The target is glutathione S-transferase 3 from a plant of the Petrosaviidae, a member of an enzyme family that attaches glutathione to reactive compounds. The site is a largely nonpolar surface where helices meet loops and a proline-rich stretch near the C-terminus. The binder is a nanobody of 120 residues.

Target sequence: MAPLKLYGMPLSPNVVRVATVLNEKGLDFEIVPVDLTTGAHKQPDFLALNPFGQIPALVDGDEVLFESRAINRYIASKYASEGTDLLPATASAAKLEVWLEVESHHFHPNASPLVFQLLVRPLLGGAPDAAVVEKHAEQLAKVLDVYEAHLARNKYLAGDEFTLADANHALLPALTSARPPRPGCVAARPHVKAWWEAIAARPAFQKTVAAIPLPPPPSSSA

Starting nanobody: EVQLVESGGGLVQAGGSLRLSCAASGFTFSEALMTWYRQAPGKEREWVAAIDIGGSTRYADSVKGRFTISRDNSKNTVYLQMNSLKPEDTAVYYCNVLIAVDREFLVSYWGQGTQVTVSS

A model of the two together, with the target as the first chain:
């Protein structure tokens, strides 16, 4: 069976979101580079895969998909019998859908600017924009208060089992891998912390984090 | 297209000096982390020096005090001034760039390298 092709760049959070699910399913895949600095995403051959010119795109035989969260729903459904069951029949389908939307509309829009300001900017030698950090840290804290209350009653977002709703939180590895967020994001919320630690302990998550190509740190040898 | 072109390598006697240059194009140079690496025959590529977008510099212990990295954003060029050269500094020296794209991901590019040979 030909491997799945994941078009994108390895450090993109949206590409990481798909890679995490592929690793949970134990599926072979190839990352096909799409170099945004050369405009490859705006060329006709990539626009044929995603007319919005954005990464990632997935090719699985004759199936061509874009939108990382739709891709992950496709993977979880088509490959339901492979690896981790991300849409288990024992989980409430309705609650799973709710928490898929919460990640997309509440978690990601606040987590993404924080990753850029607190991880990417300092890595390059720039300073975080204090106003952007303050705004999104405050908004993310409110989102995590909702998570904290919910996770006091549930081991995972959709109940007792790990599901796609948990797996789609791709920015959690970026928030913790090079410069973990300060205690006010996760450490101050014991049920969010326990939830995060459960995800971080998963072999598929560890495999995804290990494959993120971070630049060599200037103070350590390769 | 991103291009990094190293120059300034050559043969030099131990104790001598060389200045390497890396001319860059195809990206916003002032927003990039610029790094020098080197690779001796039969060895792994090793980090040498870095200069970040704010101009802060960092050095590997093996070159600290002897090498100086600098950048000229008006010329899109990074330099490595190498003084008190030792035979152990013999290697191909590579320029590397790291940049952020769309505030989401990092991209890395390498030059083709310039040979530095230090005779004893």
């Amino acid at each position: 069976m030909a491997p799945l092709k994941l078009y994108g760049m390895p450090l993109s959070p949206n590409v990481v979101r798909v890679a995490t699910v592929l690793n949970e399913k134990g599926l072979d895949f190839e990352i096909v580079p799409v170099d945004l600095t050369t405009g490859a995403h705006k060329q006709p051959d990539f626009l044929a895969l995603n007319p919005f010119g954005q990464i990632p795109a997935l090719v699985d035989g004759d199936e061509v998909l874009f939108e990382s969260r739709a891709i992950n729903r496709y993977i979880a459904s088509k490959y339901a019998s492979e690896g981790t069951d991300l849409l288990p029949a024992t989980a409430s389908a309705a609650k799973l859908e709710v928490w898929l939307e919460v990640e997309s509309h509440h978690f990601h829009p606040n987590a993404s600017p924080l990753v850029f300001q607190l991880l990417v900017r300092p890595l390059l030698g720039g300073a975080p924009d204090a106003a952007v950090v303050e705004k999104h840290a405050e908004q993310l804290a409110k989102v995590l208060d909702v998570y904290e209350a919910h996770l006091a009653r549930n081991k995972y977002l959709a109940g007792d089992e790990f599901t796609l709703a948990d797996a789609n939180h791709a920015l959690l590895p970026a928030l913790t891998s090079a410069r973990p967020p300060r205690p006010g994001c996760v450490a101050a919320r014991p049920h969010v912390k326990a939830w995060w630690e459960a995800i971080a302990a998963r072999p598929a998550f560890q495999k995804t984090v290990a494959a993120i190509p971070l630049p060599p740190p200037p103070s350590s040898s390769a | 297209e991103v291009q990094l072109v190293e120059s300034g390598g050559g043969l030099v006697q131990a104790g001598g000096s060389l200045r390497l240059s890396c001319a860059a194009s195809g990206f916003t140079f002032s927003e990039a982390l610029m790094t020098w690496y080197r690779q001796a025959p039969g060895k792994e590529r090793e980090w040498v020096a870095a200069i970040d977008i704010g101009g802060s510099t960092r050095y590997a212990d093996s070159v600290k005090g002897r090498f100086t990295i600098s950048r000229d954003n008006s010329k899109n060029t990074v330099y490595l001034q190498m003084n008190s050269l030792k035979p152990e500094d013999t290697a191909v020296y590579y320029c590397n760039v790291l940049i952020a794209v769309d505030r989401e991901f990092l991209v890395s590019y390498w030059g083709q390298g310039t040979q530095v040979t230090v005779s004893s």

Residues are numbered sequentially along each chain, without an antibody numbering scheme. All structures are modeled, and every verdict on binding is a prediction drawn from scoring the modeled interface rather than a measurement.

In the starting design, the nanobody's CDR2 lies against target residues Leu124, Gly125 and Gly126 and reaches Pro218. Its CDR3 spreads across the target's Met9, Leu11, Ser12, Asp35, Leu36, Thr37, Phe116, Leu124 and Pro215. Each mutant is made from the best design so far and compared with it, and every substitution is in the nanobody.

The first mutant, G54R in CDR2, scores far above the starting design. Gly54 only grazes the target's Gly125, whereas Arg54 packs against it and forms a hydrogen bond to its backbone. A glycine in the target has no side chain to grip, but its exposed backbone can suit a long hydrogen-bond donor. The pose also shifts: the nanobody's Leu33 gains contact with the target's Leu123 and Pro215, and its Tyr37 bonds to the backbone of Pro213, while contacts from Ile53 to Gly126, Leu98 to Pro215 and Phe105 to Met9 are lost. The gain may therefore reflect the new seating as well as the new bond. G54R is carried forward.

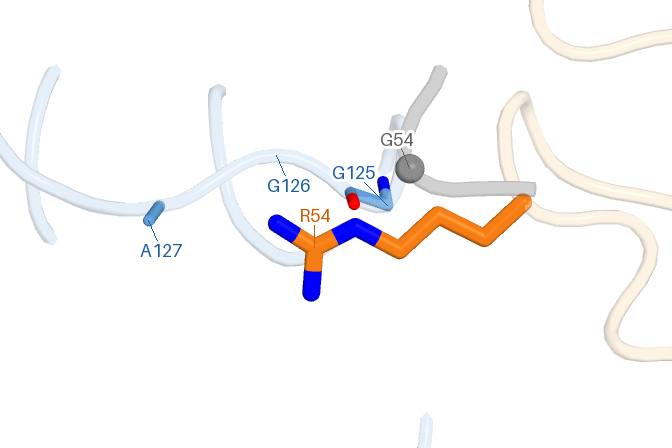
G54R beside target residues Gly125, Gly126 and Ala127, with the old side chain in gray, the new one in orange and the target's residues in blue. Here and below, any dashes link polar atoms that lie close in one sampled model; a bond that most other predictions lack is treated as absent in the text.

Combining D52H and R58Y, both in CDR2, gives a mutant that scores far below the best design so far. Before the change, Asp52 packs against the target's Gly125, and Arg58 hydrogen-bonds to the backbone of Pro216 and lies against Pro218. Afterward, the model cannot place the nanobody reliably. Two rings may fit poorly where charged side chains sat close to the target backbone, but their effects cannot be separated. Both are discarded.

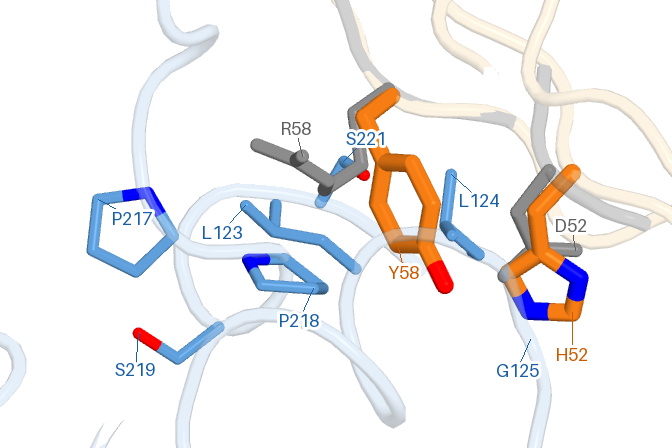
D52H and R58Y near target residues Leu124, Gly125, Pro217 and Pro218.

With L106N in CDR3, the score falls far below that of the best design so far. Leu106 sits among the target's Leu11, Val120 and Leu124. Asn106 keeps the first two contacts but loses Leu124, and the nanobody's Leu98 loses touch with Leu214. Asparagine is close to leucine in size, so the likely cost is placing a polar amide among hydrocarbon side chains that cannot replace its hydrogen bonds to water. Leu106 stays.

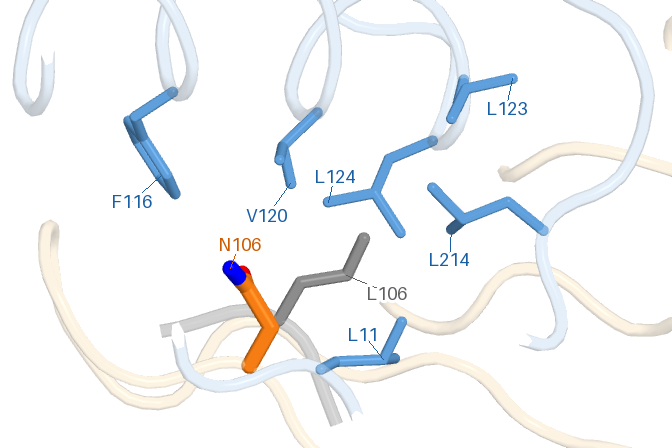
L106N among target residues Leu11, Val120, Leu124 and Leu214.

The CDR3 double mutant I99M and R103E scores above the best design so far. Ile99 brushes the target's Thr37, and Met99 makes similarly faint contact with Thr37 and Leu124. More changes at position 103, where arginine only skims the target's Phe116, but glutamate packs against that ring and forms a salt bridge with Arg121. Replacing a positive charge with a negative one near a target arginine is a plausible source of the gain, although methionine may contribute. Both substitutions join G54R in the best design so far.

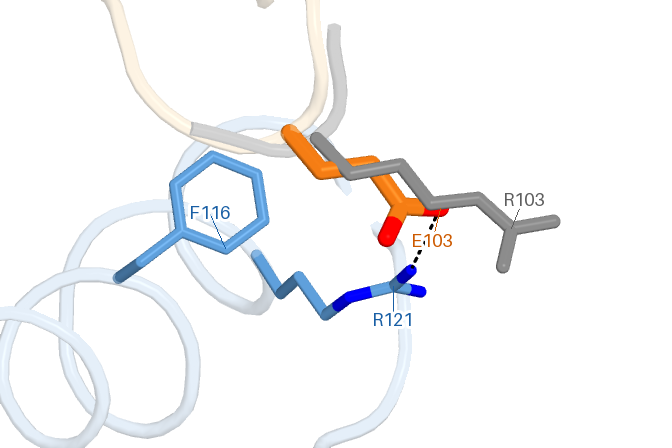
R103E with target residues Phe116 and Arg121.

L33A in CDR1 together with F105V in CDR3 scores far below the best design so far. Leu33 contacts the target's Leu123 and Leu124, while Ala33 reaches only Leu124. Phe105 rests on Leu36, and Val105 touches Ser12 and Ile55 as well, in a shifted pose. The nanobody's Tyr37 gains contacts with Pro215 and Pro216, but its Trp47 loses both prolines, and the backbone hydrogen bond between its Ile53 and the target's Leu124 disappears. The new contacts evidently do not make up for the old ones, and neither substitution is kept.

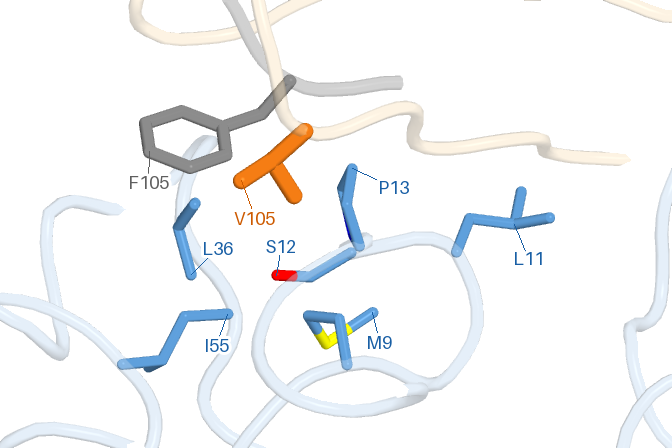
F105V near target residues Ser12, Leu36 and Ile55.

Made alone, L33A also scores far below the best design so far, and it yields no dependable pose. Shortening this one side chain is thus enough for a large loss, which leaves the effect of F105V unknown. Leu33 probably helps seat the nanobody by spanning the target's Leu123 and Leu124, a reach that a single methyl group cannot match. Leucine is retained.

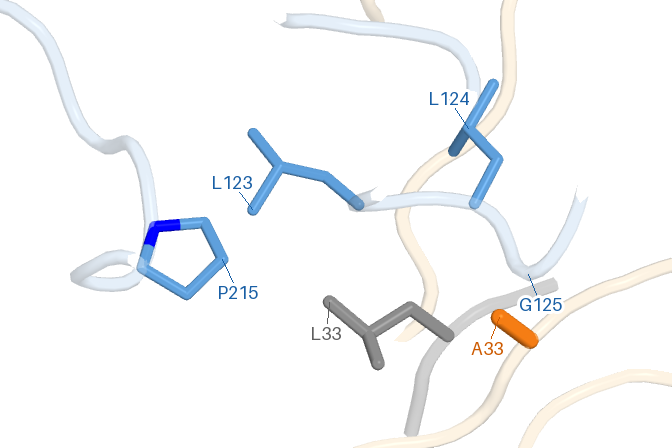
L33A beside target residues Leu123, Leu124 and Pro215.

A mutant carrying A32G in CDR1 and D102G in CDR3 scores about level with the best design so far. Position 32 has no consistent contact with the target as either alanine or glycine. Asp102 has none either, and Gly102 just grazes the target's Phe116. Removing these side chains appears to give up little at the interface, but it brings no advantage, so the design is unchanged.

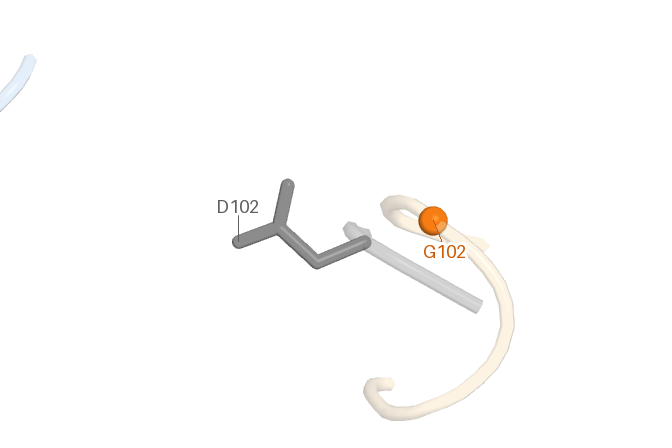
D102G, with no target residue near enough to be drawn.

The pair L98P and V107I, both in CDR3, drops the score far below that of the best design so far. Leu98 normally gathers the target's Leu123, Leu124, Leu214 and Pro215 into one nonpolar cluster, and Val107 lies against Met9. The mutant has no reliable pose from which to read new contacts. Proline is the likelier cause, since it shortens the side chain, removes a backbone NH and constrains the base of the loop, but the extra bulk of isoleucine cannot be ruled out. Both are dropped.

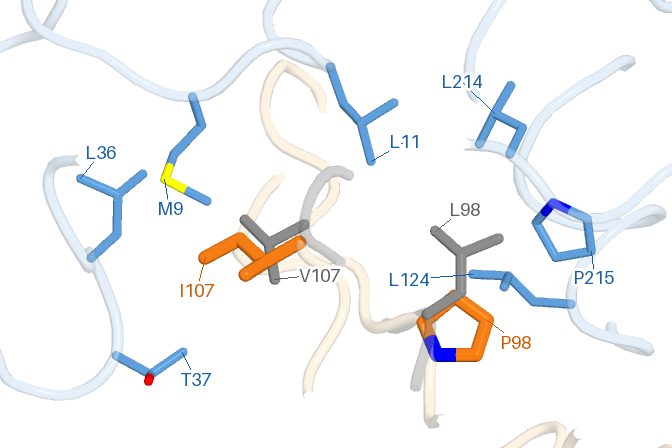
L98P and V107I near target residues Met9, Leu124, Leu214 and Pro215.

R54G and E103R, which restore two starting residues, score below the best design so far. Gly54 gives up the hydrogen bond to the target's Gly125 and touches it only lightly. Arg103 still packs against Phe116 but cannot form the salt bridge with Arg121. The result agrees with the earlier gains at these positions, without showing how much each contributes. Arg54 and Glu103 remain.

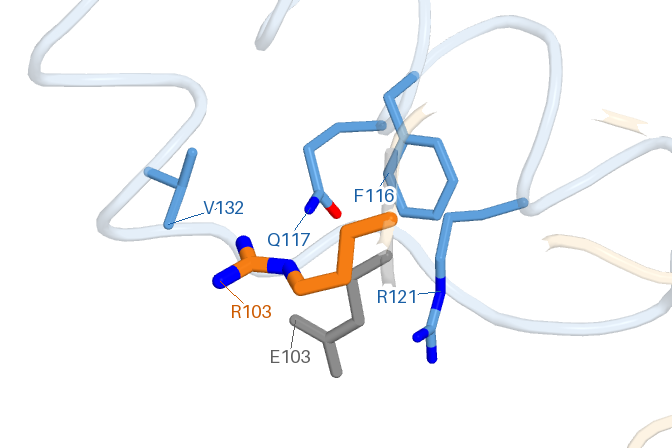
E103R with target residues Phe116, Gln117 and Arg121.

Introducing L33F in CDR1 and V107Y in CDR3 puts the score far below that of the best design so far. Leu33 had rested on the target's Leu123 and Leu124, and Val107 on Met9, but with the two aromatic rings the model finds no convincing arrangement. One or both may be too large for the space available. Either could be responsible, and neither is adopted.

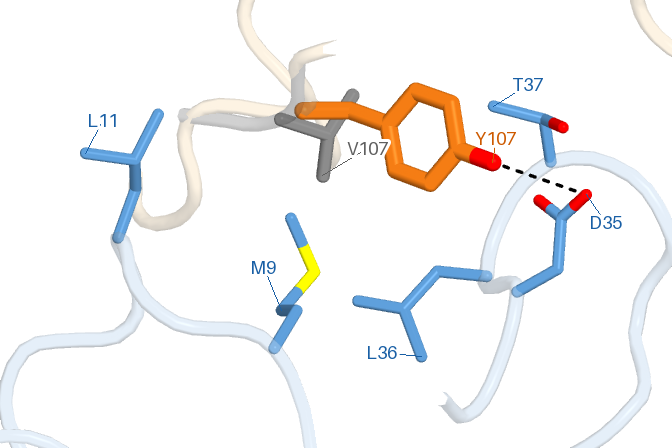
V107Y near target residues Met9, Leu11, Leu36 and Thr37.

For V101I in CDR3, the score is essentially unchanged. Val101 makes only light contact with the target's Leu36 and Thr37, and the extra carbon of isoleucine lets it pack against both. Meanwhile, the salt bridge from the nanobody's Glu103 to the target's Arg121 is lost. The two effects may cancel, or both may be small. Val101 is kept.

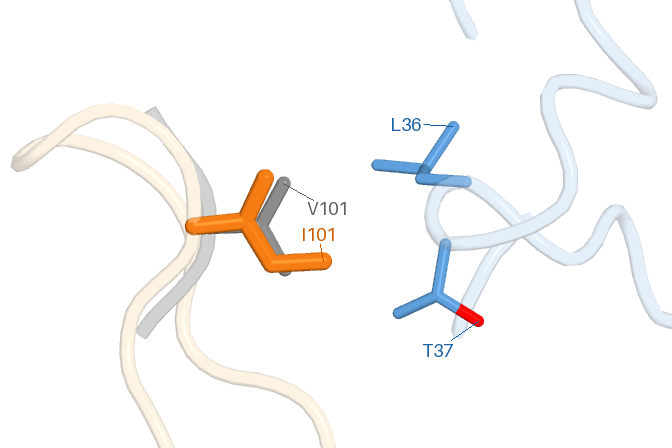
V101I beside target residues Leu36 and Thr37.

E104L, also in CDR3, scores below the best design so far. Glutamate and leucine alike only brush the target's Phe116, so the contacts do not explain the decline. Placing a nonpolar side chain near an aromatic ring does not ensure that the two will pack. Glu104 stays.

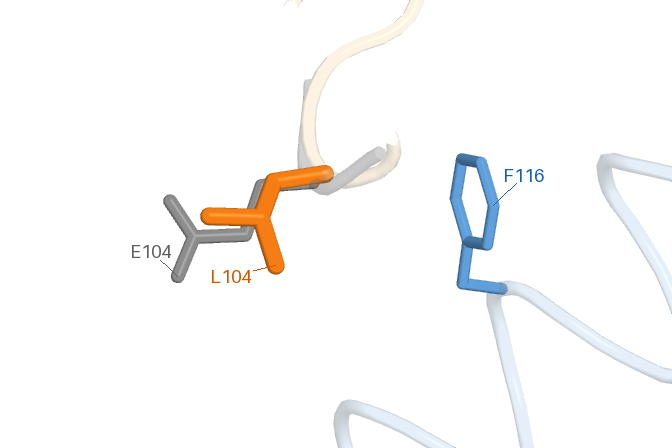
E104L near target residue Phe116.

On its own, D102G scores on a par with the best design so far. As before, Asp102 has no lasting contact and Gly102 touches the target's Phe116 only faintly. This CDR3 side chain seems dispensable, and the earlier neutral result probably did not conceal two opposing effects. The substitution is not carried forward.

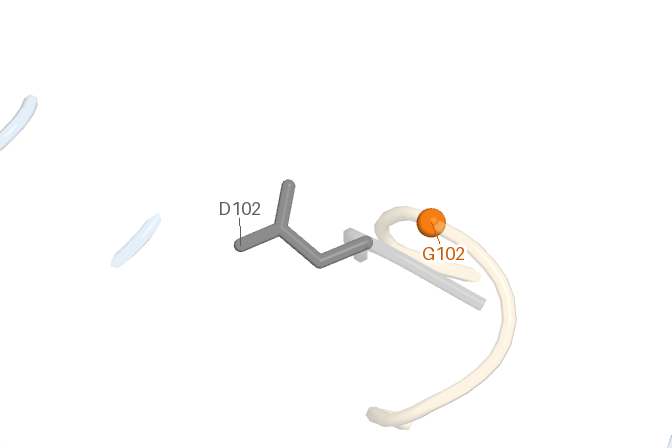
D102G, shown without target residues because none lies close enough.

The CDR3 mutant with E103D and S108D comes in below the best design so far. Asp103 preserves the salt bridge to the target's Arg121 but, being one carbon shorter than glutamate, no longer packs against Phe116. Asp108 contacts the target's Leu11 as serine did, now putting a charge beside a nonpolar group. Either the lost packing or the poorly matched charge could account for the decline. Both substitutions are set aside.

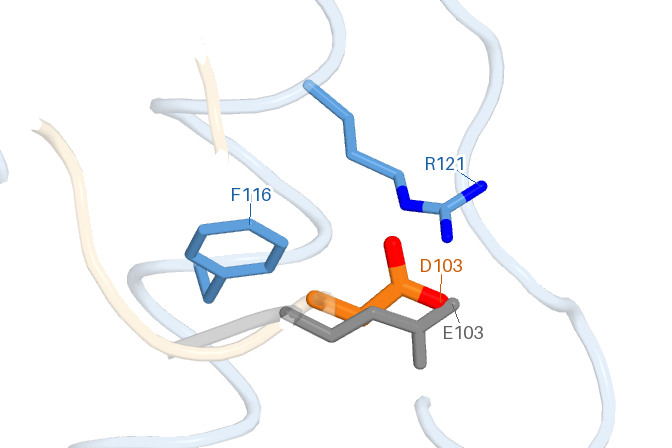
E103D with target residues Phe116 and Arg121.

R58A in CDR2 likewise scores below the best design so far. Arg58 hydrogen-bonds to the backbone of the target's Pro216 and Pro217 and packs against Pro218, whereas alanine keeps only the packing. The nanobody's Leu33 gains contact with Pro218, but the contacts from its Trp47 to Pro215 and its Leu98 to Leu214 are lost, as is the Glu103 salt bridge. Prolines have no backbone NH but do offer carbonyl oxygens, and by donating to these, arginine may hold the tail against the nanobody. Arg58 is retained.

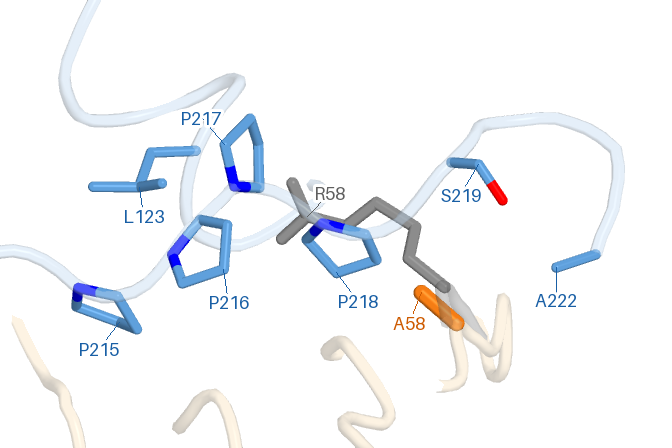
R58A beside target residues Pro215, Pro216, Pro217 and Pro218.

Pairing L106M with S108L in CDR3 gives a score below that of the best design so far. Leu106 contacts the target's Leu11 and Leu124 in this design, while Met106 keeps Leu11 and trades Leu124 for Val120 and Leu214. Leu108 leaves Leu11, which serine touched, for Pro213. Losing Leu124 echoes L106N and suggests that shape matters as well as nonpolar character, although the substitution at 108 may be responsible instead. Neither is kept.

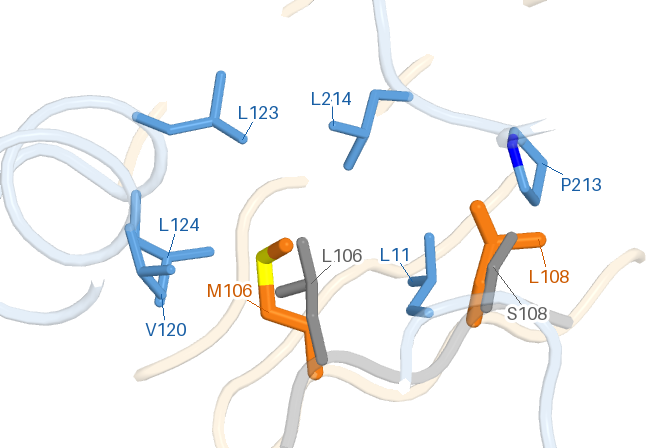
L106M and S108L among target residues Leu11, Val120, Leu124, Pro213 and Leu214.

The best design overall carries G54R, I99M and R103E. It scores far above the starting design, and its interface is predicted with moderate confidence.

Final nanobody: EVQLVESGGGLVQAGGSLRLSCAASGFTFSEALMTWYRQAPGKEREWVAAIDIRGSTRYADSVKGRFTISRDNSKNTVYLQMNSLKPEDTAVYYCNVLMAVDEEFLVSYWGQGTQVTVSS

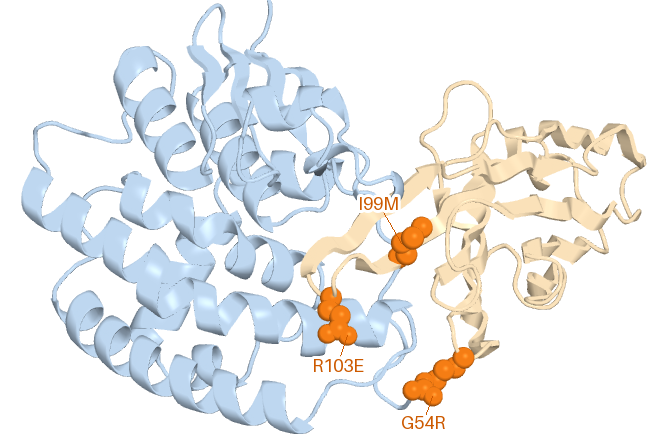
The final complex, with the target in pale blue, the nanobody in pale orange and the side chains that differ from the start as orange spheres.

The predictions favor a binder that covers the target's nonpolar patch of Leu11, Leu123, Leu124, Leu214 and Pro215 with well-fitted aliphatic side chains, here leucines at 33, 98 and 106. Around this core they favor arginines at 54 and 58, which donate hydrogen bonds to the target backbone at Gly125 and the proline-rich tail. Glutamate appears to suit position 103, where it reaches both Phe116 and Arg121. The nanobody's Ile53 backbone bond to Leu124, its Trp47 against the prolines and its Tyr109 bonds to Asp35 and Thr37 add to the modeled interface, although these residues are never varied. Positions 32, 101 and 102 tolerate the small changes tried.

The predictions most clearly disfavor alanine at 33 or 58, asparagine at 106 and leucine at 104. Proline at 98 and aromatic rings at 33, 52, 58 or 107 also call for caution, though each appears only alongside another substitution.